The target is a DUF4240 domain-containing protein from Polyangiaceae, possibly a single domain of a larger protein.

Target sequence: MEDEQPFRPTDISEWFWTLIRKAGKNRETLRALLSTLSRDEIHRFHREFEDASVELQTDPFLQHIDEDESEDGVEDIANWVVSQGFEVYQDVWDHPSHIPPHVDVGNREDLYGIAGEVYAARFSQSIGEHEEEDDEENDDDDD

The site is mostly helical, mixing charged and nonpolar side chains. The binder is an antibody Fv, with each chain numbered sequentially.

Starting design: VH: EVKLHQSGAELVNPGASVKISCKAPGYTYTFSLFEWVKQRPGHGLEWIGEIITSVGLTNYNEKFKDKATFTADTSSNTAYMQLSSLTSDDSAVYYCAKEDFHYWGQGTTVTVSS VL: DIELTQSPSSMYASLGERVTITCKASQDVKKYLNWFQQKPGKSPKTLIYHARTLADGVPSRFSGSGSGQDYSLIISSLEFEDMGIYYCLQYNGLPSTFGGGTKLELK

A model of the two together, with the target as the first chain:
Amino acid sequence: MEDEQPFRPTDISEWFWTLIRKAGKNRETLRALLSTLSRDEIHRFHREFEDASVELQTDPFLQHIDEDESEDGVEDIANWVVSQGFEVYQDVWDHPSHIPPHVDVGNREDLYGIAGEVYAARFSQSIGEHEEEDDEENDDDDD
Amino acid sequence: EVKLHQSGAELVNPGASVKISCKAPGYTYTFSLFEWVKQRPGHGLEWIGEIITSVGLTNYNEKFKDKATFTADTSSNTAYMQLSSLTSDDSAVYYCAKEDFHYWGQGTTVTVSS
Amino acid sequence: DIELTQSPSSMYASLGERVTITCKASQDVKKYLNWFQQKPGKSPKTLIYHARTLADGVPSRFSGSGSGQDYSLIISSLEFEDMGIYYCLQYNGLPSTFGGGTKLELK
């Protein structure tokens, strides 16, 4: 039945959250892990990161972020929360007021963008231009 | 939901080696985390260690570093554990798990004859 | 190594009863703690991961709670199929470590 379609943090794969945990909030560790993955897997990681992040960039979370934050600033905050891993993400999801009201630009723990950098370096192509080889029924949904 | 498939039971002589396989069904990811666990009455559950298949990184519990050796075949999403120089203390059920213990194998019983 | 102490080590409970099993860690495990059930002769089955997240296909009568060093598994209304041994497991630090188990038996 879980036929209702509101997003839940568990809709993001355990594969993704395990990768985040093993990266240990370290950009170079994540780069090393992603550099061994297939083209489609790097893109999947990137997409799941963005899917999780976008859910935090609106109300009820937005009302707890400093009013002077730009859209890019809101995105930076959401990306930081995703980078902290499933437990922090779930806590913010359940308690929107726990979202940080701002984050420092250039935070070393922010893992967003690494997939794009690895993808571009390995394939000489923007990750935004990725073409999937297998896109049937939600891309091999295994759950 | 997802069930890991381990190789069958082993009955072996002291001093021998065994190699246990653990295959995850379904989509084959380049990144996979496999964990190995020993279960024996009176000793509880013991983490033997883990392997990250994409980079071949292994972490062993110090207690088992001279007993167990992990390898993997990323193309088949299969992890392996070799146990060497077997003694009666190595008689146990061995489990694999995957992705921070979200999925478990059915277990492989190793019996070292006396 | 992070030590996990489960309480109680064994207990008897009646059908329909609320059951609480606790796990105390020797240091903060930051909610990287799973609960799993093992029935005699069977492989482990993960019930709860990340301290409180219910695994797929696990009945909603199971729940987890806690943070820091103190965690609990709760069965809201015990059913016959819930008999077995329950373990906690931390994976915040290496080596990963297990609690000693809690045997749950029908009264």

Binder residues are marked heavy or light; all others belong to the target. Every structure and binding effect here is a computed estimate that only experiments could confirm. Each trial is compared with the baseline, the best design so far.

Heavy Thr30 packs against target Leu37 and hydrogen-bonds to Glu41, while light Tyr32 rests on Arg21. What happens with isoleucine in place of heavy Thr30 and asparagine in place of light Tyr32?

Prediction: The variant ranks far lower, with no reliable pose. Losing either the threonine hydroxyl or the ring against Arg21 could be responsible.

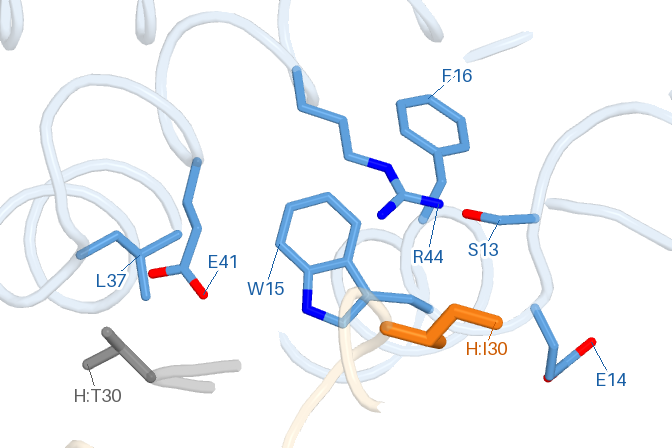
Isoleucine replacing heavy Thr30, overlaid on the baseline pose near target Leu37 and Glu41, with the old side chain gray, the new orange and target residues blue. Only one of the repeated predictions is pictured each time, with dashes for its possible hydrogen bonds; some don't hold up in repeat predictions, and the text doesn't count them.

Heavy Tyr29 lies against target Trp15, Glu41 and Arg44, hydrogen-bonding to the last. How does aspartate in place of this tyrosine fare?

Prediction: It is expected to be a much weaker binder and cannot be placed confidently. A short, acidic side chain probably leaves Trp15 uncovered and repels Glu41.

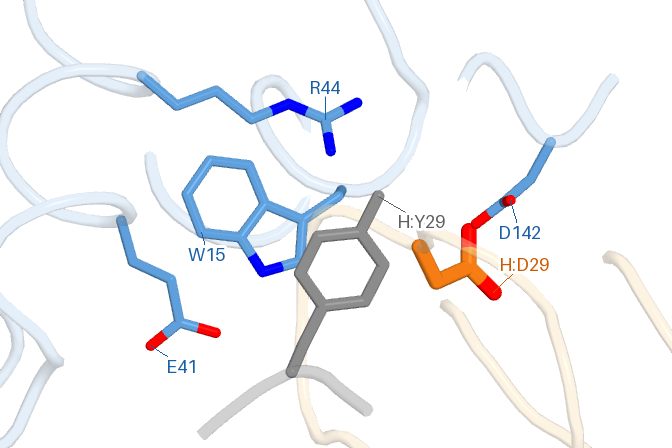
Aspartate replacing heavy Tyr29, overlaid on the baseline pose near target Trp15, Glu41 and Arg44.

What about phenylalanine in place of heavy Tyr29, removing only the hydroxyl from the residue that bonds to Arg44?

Prediction: Predicted affinity decreases, and the pose is uncertain. The hydrogen bond may matter in this baseline.

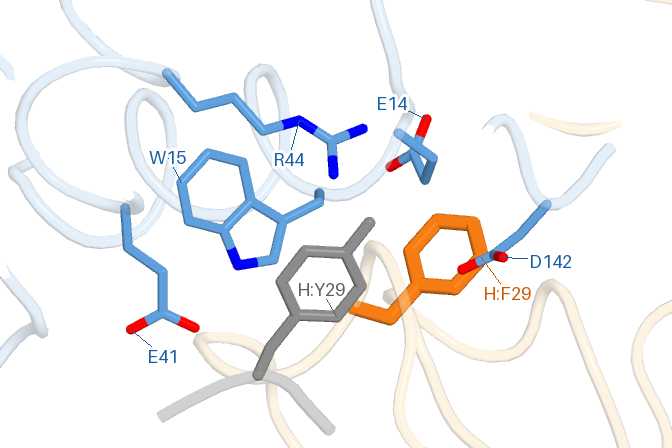
Phenylalanine replacing heavy Tyr29, overlaid on the baseline pose near target Trp15, Glu41 and Arg44.

Heavy Phe31 packs against target Thr18, Leu19 and Lys22, its backbone bonding to Trp15; heavy Leu33 touches Thr18 and Lys22. What follows from tryptophan in place of heavy Phe31 and glutamine in place of heavy Leu33?

Prediction: The design ranks far lower and has no dependable pose. Extra bulk, extra polarity or both may disturb the packing along this helix.

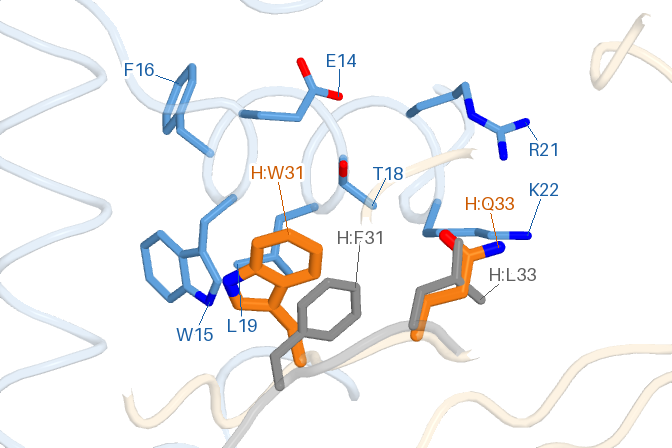
Tryptophan replacing heavy Phe31 and glutamine replacing heavy Leu33, overlaid on the baseline pose near target Thr18, Leu19 and Lys22.

Heavy Glu99 grazes target Glu14, Trp15 and Thr18, and light Arg52 forms a salt bridge with Asp94. What do glycine in place of heavy Glu99 and phenylalanine in place of light Arg52 do?

Prediction: Predicted affinity decreases sharply, leaving the pose unresolved. Phenylalanine cannot make the salt bridge and glycine may loosen heavy CDR3, but their effects cannot be separated.

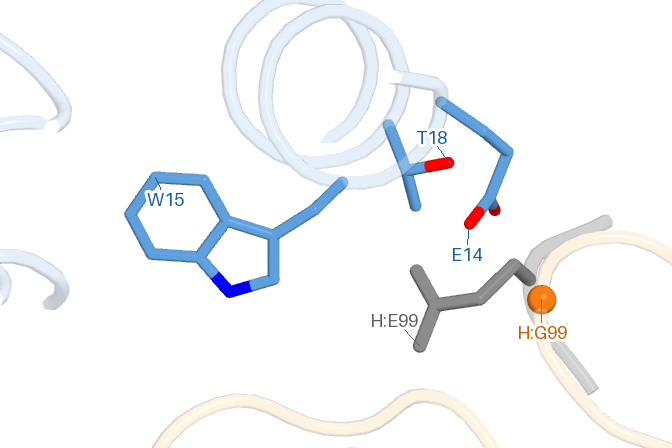
Glycine replacing heavy Glu99, with target Glu14, Trp15 and Thr18.

And leucine in place of heavy Glu99, at the same loose contact?

Prediction: It ranks higher and becomes the baseline. Leucine packs against Glu14, Trp15 and Thr18, while heavy Phe31 gains packing on Trp15 and heavy Val55 on target Leu33. The likely benefit is nonpolar contact where an acid previously sat near Glu14.

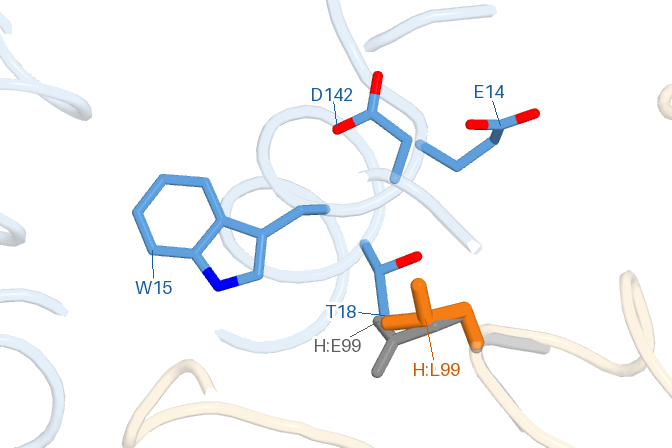
Leucine replacing heavy Glu99, with target Glu14, Trp15 and Thr18.

Heavy Leu99 now covers that patch, and light Tyr91 holds target Arg21 through packing and a backbone hydrogen bond. How do isoleucine in place of heavy Leu99 and histidine in place of light Tyr91 compare?

Prediction: A much weaker binder is expected, with no trustworthy pose. Isoleucine branches closer to the backbone and may fit poorly, or the smaller, more polar histidine may suit Arg21 less.

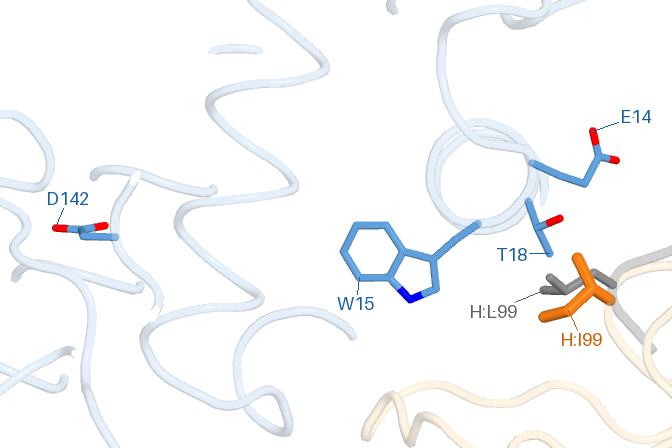
Isoleucine replacing heavy Leu99, with target Glu14, Trp15 and Thr18.

Light Lys30 only brushes target Glu87. What does tyrosine in place of this lysine do?

Prediction: The rank is about the same, so the baseline stays. Tyrosine is equally peripheral, which probably explains the indifference.

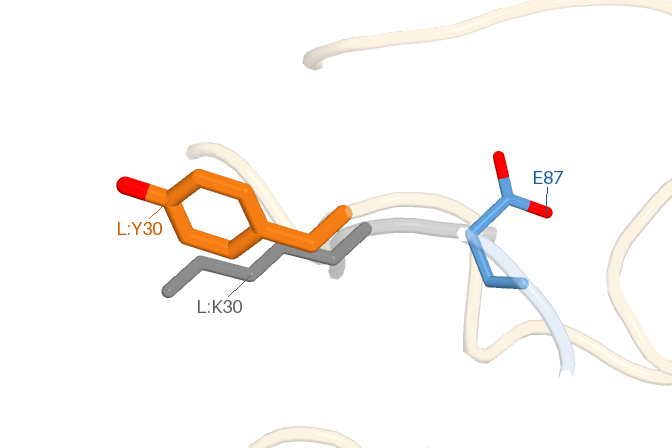
Tyrosine replacing light Lys30, with target Glu87.

Heavy Thr30 contacts target Leu37 and Glu41, while light Thr53 now skims Thr10, Phe86 and Gln90. What comes of arginine in place of heavy Thr30 and asparagine in place of light Thr53?

Prediction: Predicted affinity increases, and both mutations carry forward. Arginine keeps the Leu37 packing and backbone bond to Glu41, though threonine's side-chain bond is gone. Asparagine packs on Thr10 and hydrogen-bonds to Gln90. Heavy Phe31 gains a backbone bond to Glu41 and light Arg52 packs on Gln90, while light Lys31 eases away from Glu87. The new bonds or the positive charge near Glu41 could account for the gain.

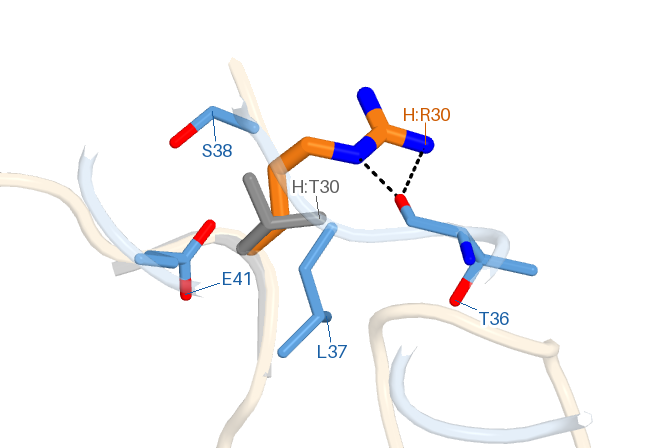
Arginine replacing heavy Thr30, with target Thr36, Leu37, Ser38 and Glu41.

Heavy Tyr29 still meets target Trp15, Glu41 and Arg44. What is the effect of arginine in place of this tyrosine?

Prediction: The rank is essentially unchanged, and tyrosine stays. Arginine packs on Trp15 but loses the hydrogen bond and brings a like charge near Arg44. Its long side chain may preserve enough packing, though the contacts do not fully explain the tolerance.

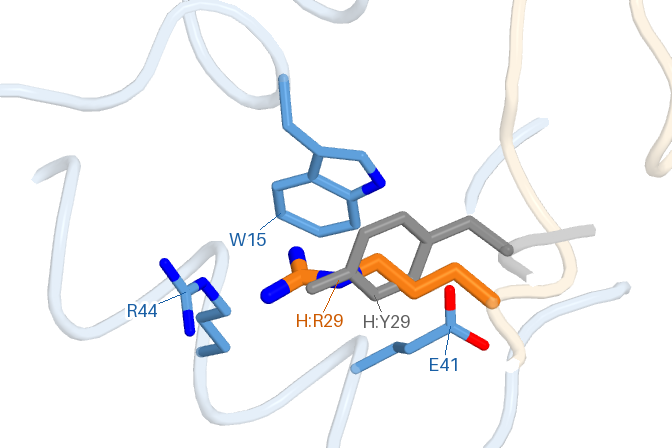
Arginine replacing heavy Tyr29, with target Trp15, Glu41 and Arg44.

Heavy Val55 sits against target Leu33 and Thr36, and light Lys31 hardly reaches Glu87. What happens with threonine in place of heavy Val55 and glycine in place of light Lys31?

Prediction: This is expected to be a stronger binder and becomes the baseline. Threonine keeps the Thr36 contact, heavy Ile52 takes over packing on target Leu33, and glycine stays marginal. These shifts do not clearly explain the gain.

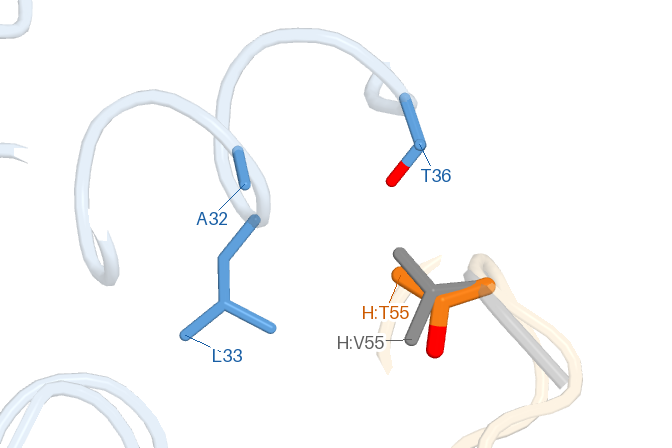
Threonine replacing heavy Val55, with target Ala32, Leu33 and Thr36.

Heavy Tyr29 bonds to target Arg44, and light Tyr91 lies against Arg21. How does the design fare with phenylalanine in place of each?

Prediction: It ranks about level, and the baseline stands. Both rings keep their packing, and the backbone bond to Arg21 survives, but the Arg44 bond disappears. Light His50 trades a bond to Glu14 for packing on Glu87, and light Asn53 leaves Phe86. The heavy Tyr29 hydroxyl may matter less in this baseline, or the other mutation may offset its loss.

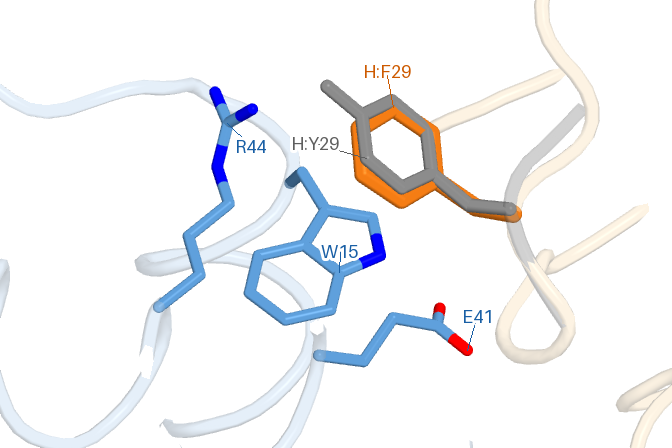
Phenylalanine replacing heavy Tyr29, with target Trp15, Glu41 and Arg44.

Light Ala55 has no steady target contact, while light Tyr91 holds Arg21. What about lysine in place of light Ala55 with phenylalanine in place of light Tyr91?

Prediction: The pair ranks higher and is kept. Phenylalanine preserves the Arg21 contacts, lysine just reaches Glu14, and light His50 again trades its Glu14 bond for packing on Glu87. Attraction between lysine and Glu14 may help, but neither mutation is tested alone.

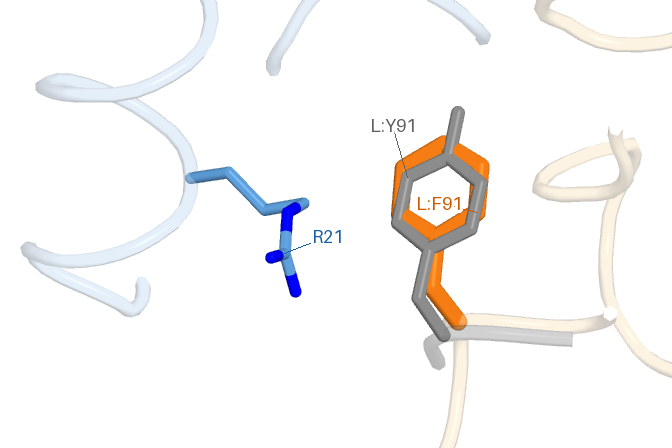
Phenylalanine replacing light Tyr91, with target Arg21.

Heavy Leu33 touches target Thr18 and Lys22; light His50 packs on Phe86 and Glu87, hydrogen-bonding to the latter. What do valine in place of heavy Leu33 and asparagine in place of light His50 bring?

Prediction: Predicted affinity holds about steady, and neither is adopted. Valine keeps leucine's partners, asparagine retains the Phe86 packing and Glu87 bond, and light Arg52 gains a bond to Gln90. The smaller residues apparently do much the same jobs.

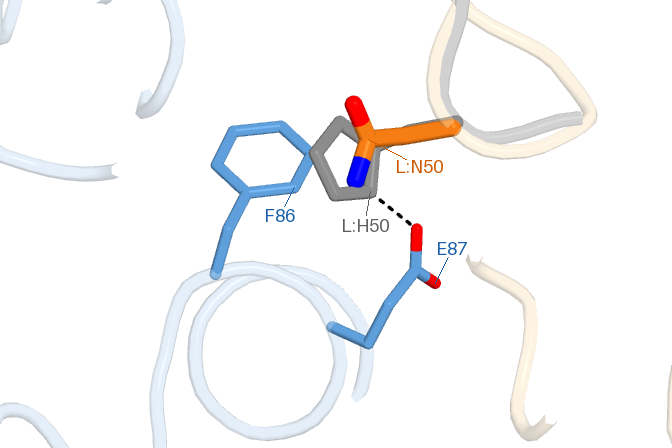
Asparagine replacing light His50, with target Phe86 and Glu87.

Heavy Phe31 nestles among target Trp15, Thr18, Leu19 and Leu37, and heavy Ser54 hydrogen-bonds to Thr36. What results from tryptophan in place of heavy Phe31 and leucine in place of heavy Ser54?

Prediction: The variant ranks far lower. Tryptophan keeps the backbone bonds but packs on Lys22 instead of Trp15. Leucine touches Thr36 and Leu37 without serine's hydrogen bond. Heavy Arg30 loses its hold on Thr36 and Leu37, and heavy Ile52 leaves target Leu33, suggesting that the added bulk displaces neighbours.

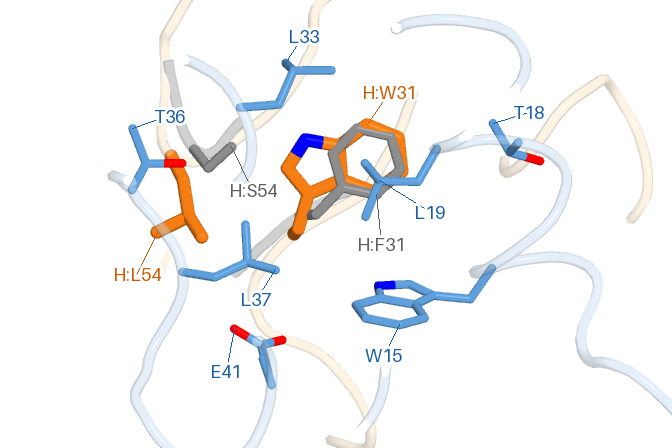
Tryptophan replacing heavy Phe31 and leucine replacing heavy Ser54, with target Trp15, Thr18, Leu19, Thr36 and Leu37.

Heavy Leu99 packs on target Trp15 and Thr18, and light Phe91 on Arg21. How do phenylalanine in place of heavy Leu99 and tyrosine in place of light Phe91 perform?

Prediction: A weaker binder is expected, so both are dropped. Phenylalanine adds contact with Glu14 and tyrosine keeps the Arg21 contacts, but heavy Arg30 stops packing on Glu41. The ring may be too large for heavy position 99, though the restored hydroxyl could also contribute.

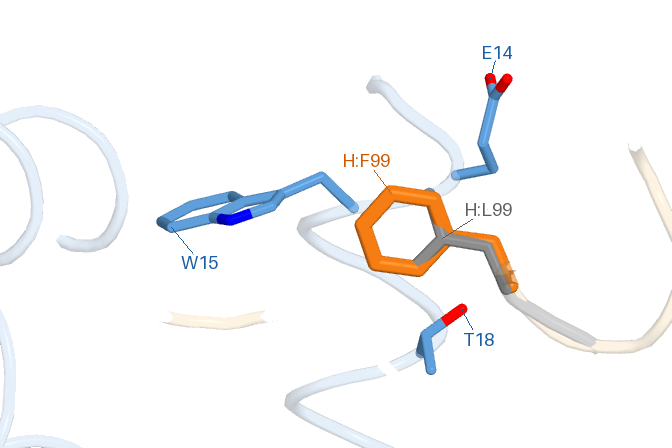
Phenylalanine replacing heavy Leu99, with target Glu14, Trp15 and Thr18.

The best design carries heavy Arg30, Thr55 and Leu99 with light Gly31, Asn53, Lys55 and Phe91. It ranks far higher than the start, and its predicted interface is confident.

Final design: VH: EVKLHQSGAELVNPGASVKISCKAPGYTYRFSLFEWVKQRPGHGLEWIGEIITSTGLTNYNEKFKDKATFTADTSSNTAYMQLSSLTSDDSAVYYCAKLDFHYWGQGTTVTVSS VL: DIELTQSPSSMYASLGERVTITCKASQDVKGYLNWFQQKPGKSPKTLIYHARNLKDGVPSRFSGSGSGQDYSLIISSLEFEDMGIYYCLQFNGLPSTFGGGTKLELK

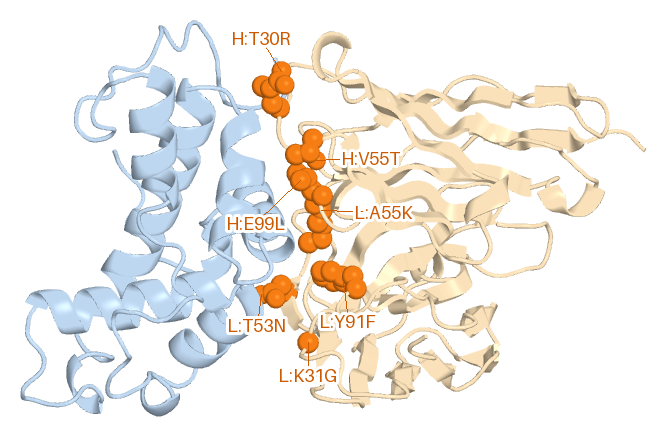
The final complex, with the target pale blue, the binder pale orange and side chains that differ from the start as orange spheres.

The predictions favor nonpolar cover for target Trp15, Thr18 and Leu19, supplied by heavy Phe31 and Leu99; the leucine is the only gain traced to a single mutation. Heavy position 29 suits a large side chain against Trp15, with tyrosine also bonding to Arg44. Light Tyr32 and Phe91 provide rings against Arg21.

Around this core, the favored design pairs opposite charges: heavy Glu50 with Lys22, heavy Asp100 with Arg21, and light Arg52 with Asp94. Hydrogen bonds link heavy Arg30 and Ser54 to Thr36, light His50 to Glu87, and light Asn53 to Gln90.

The predictions argue against acids at heavy positions 29 and 99. With less certainty, because these mutations came in pairs, they also disfavor enlarging heavy Phe31, Ser54 or Leu99, shrinking the rings against Arg21, and giving up the salt bridge to Asp94.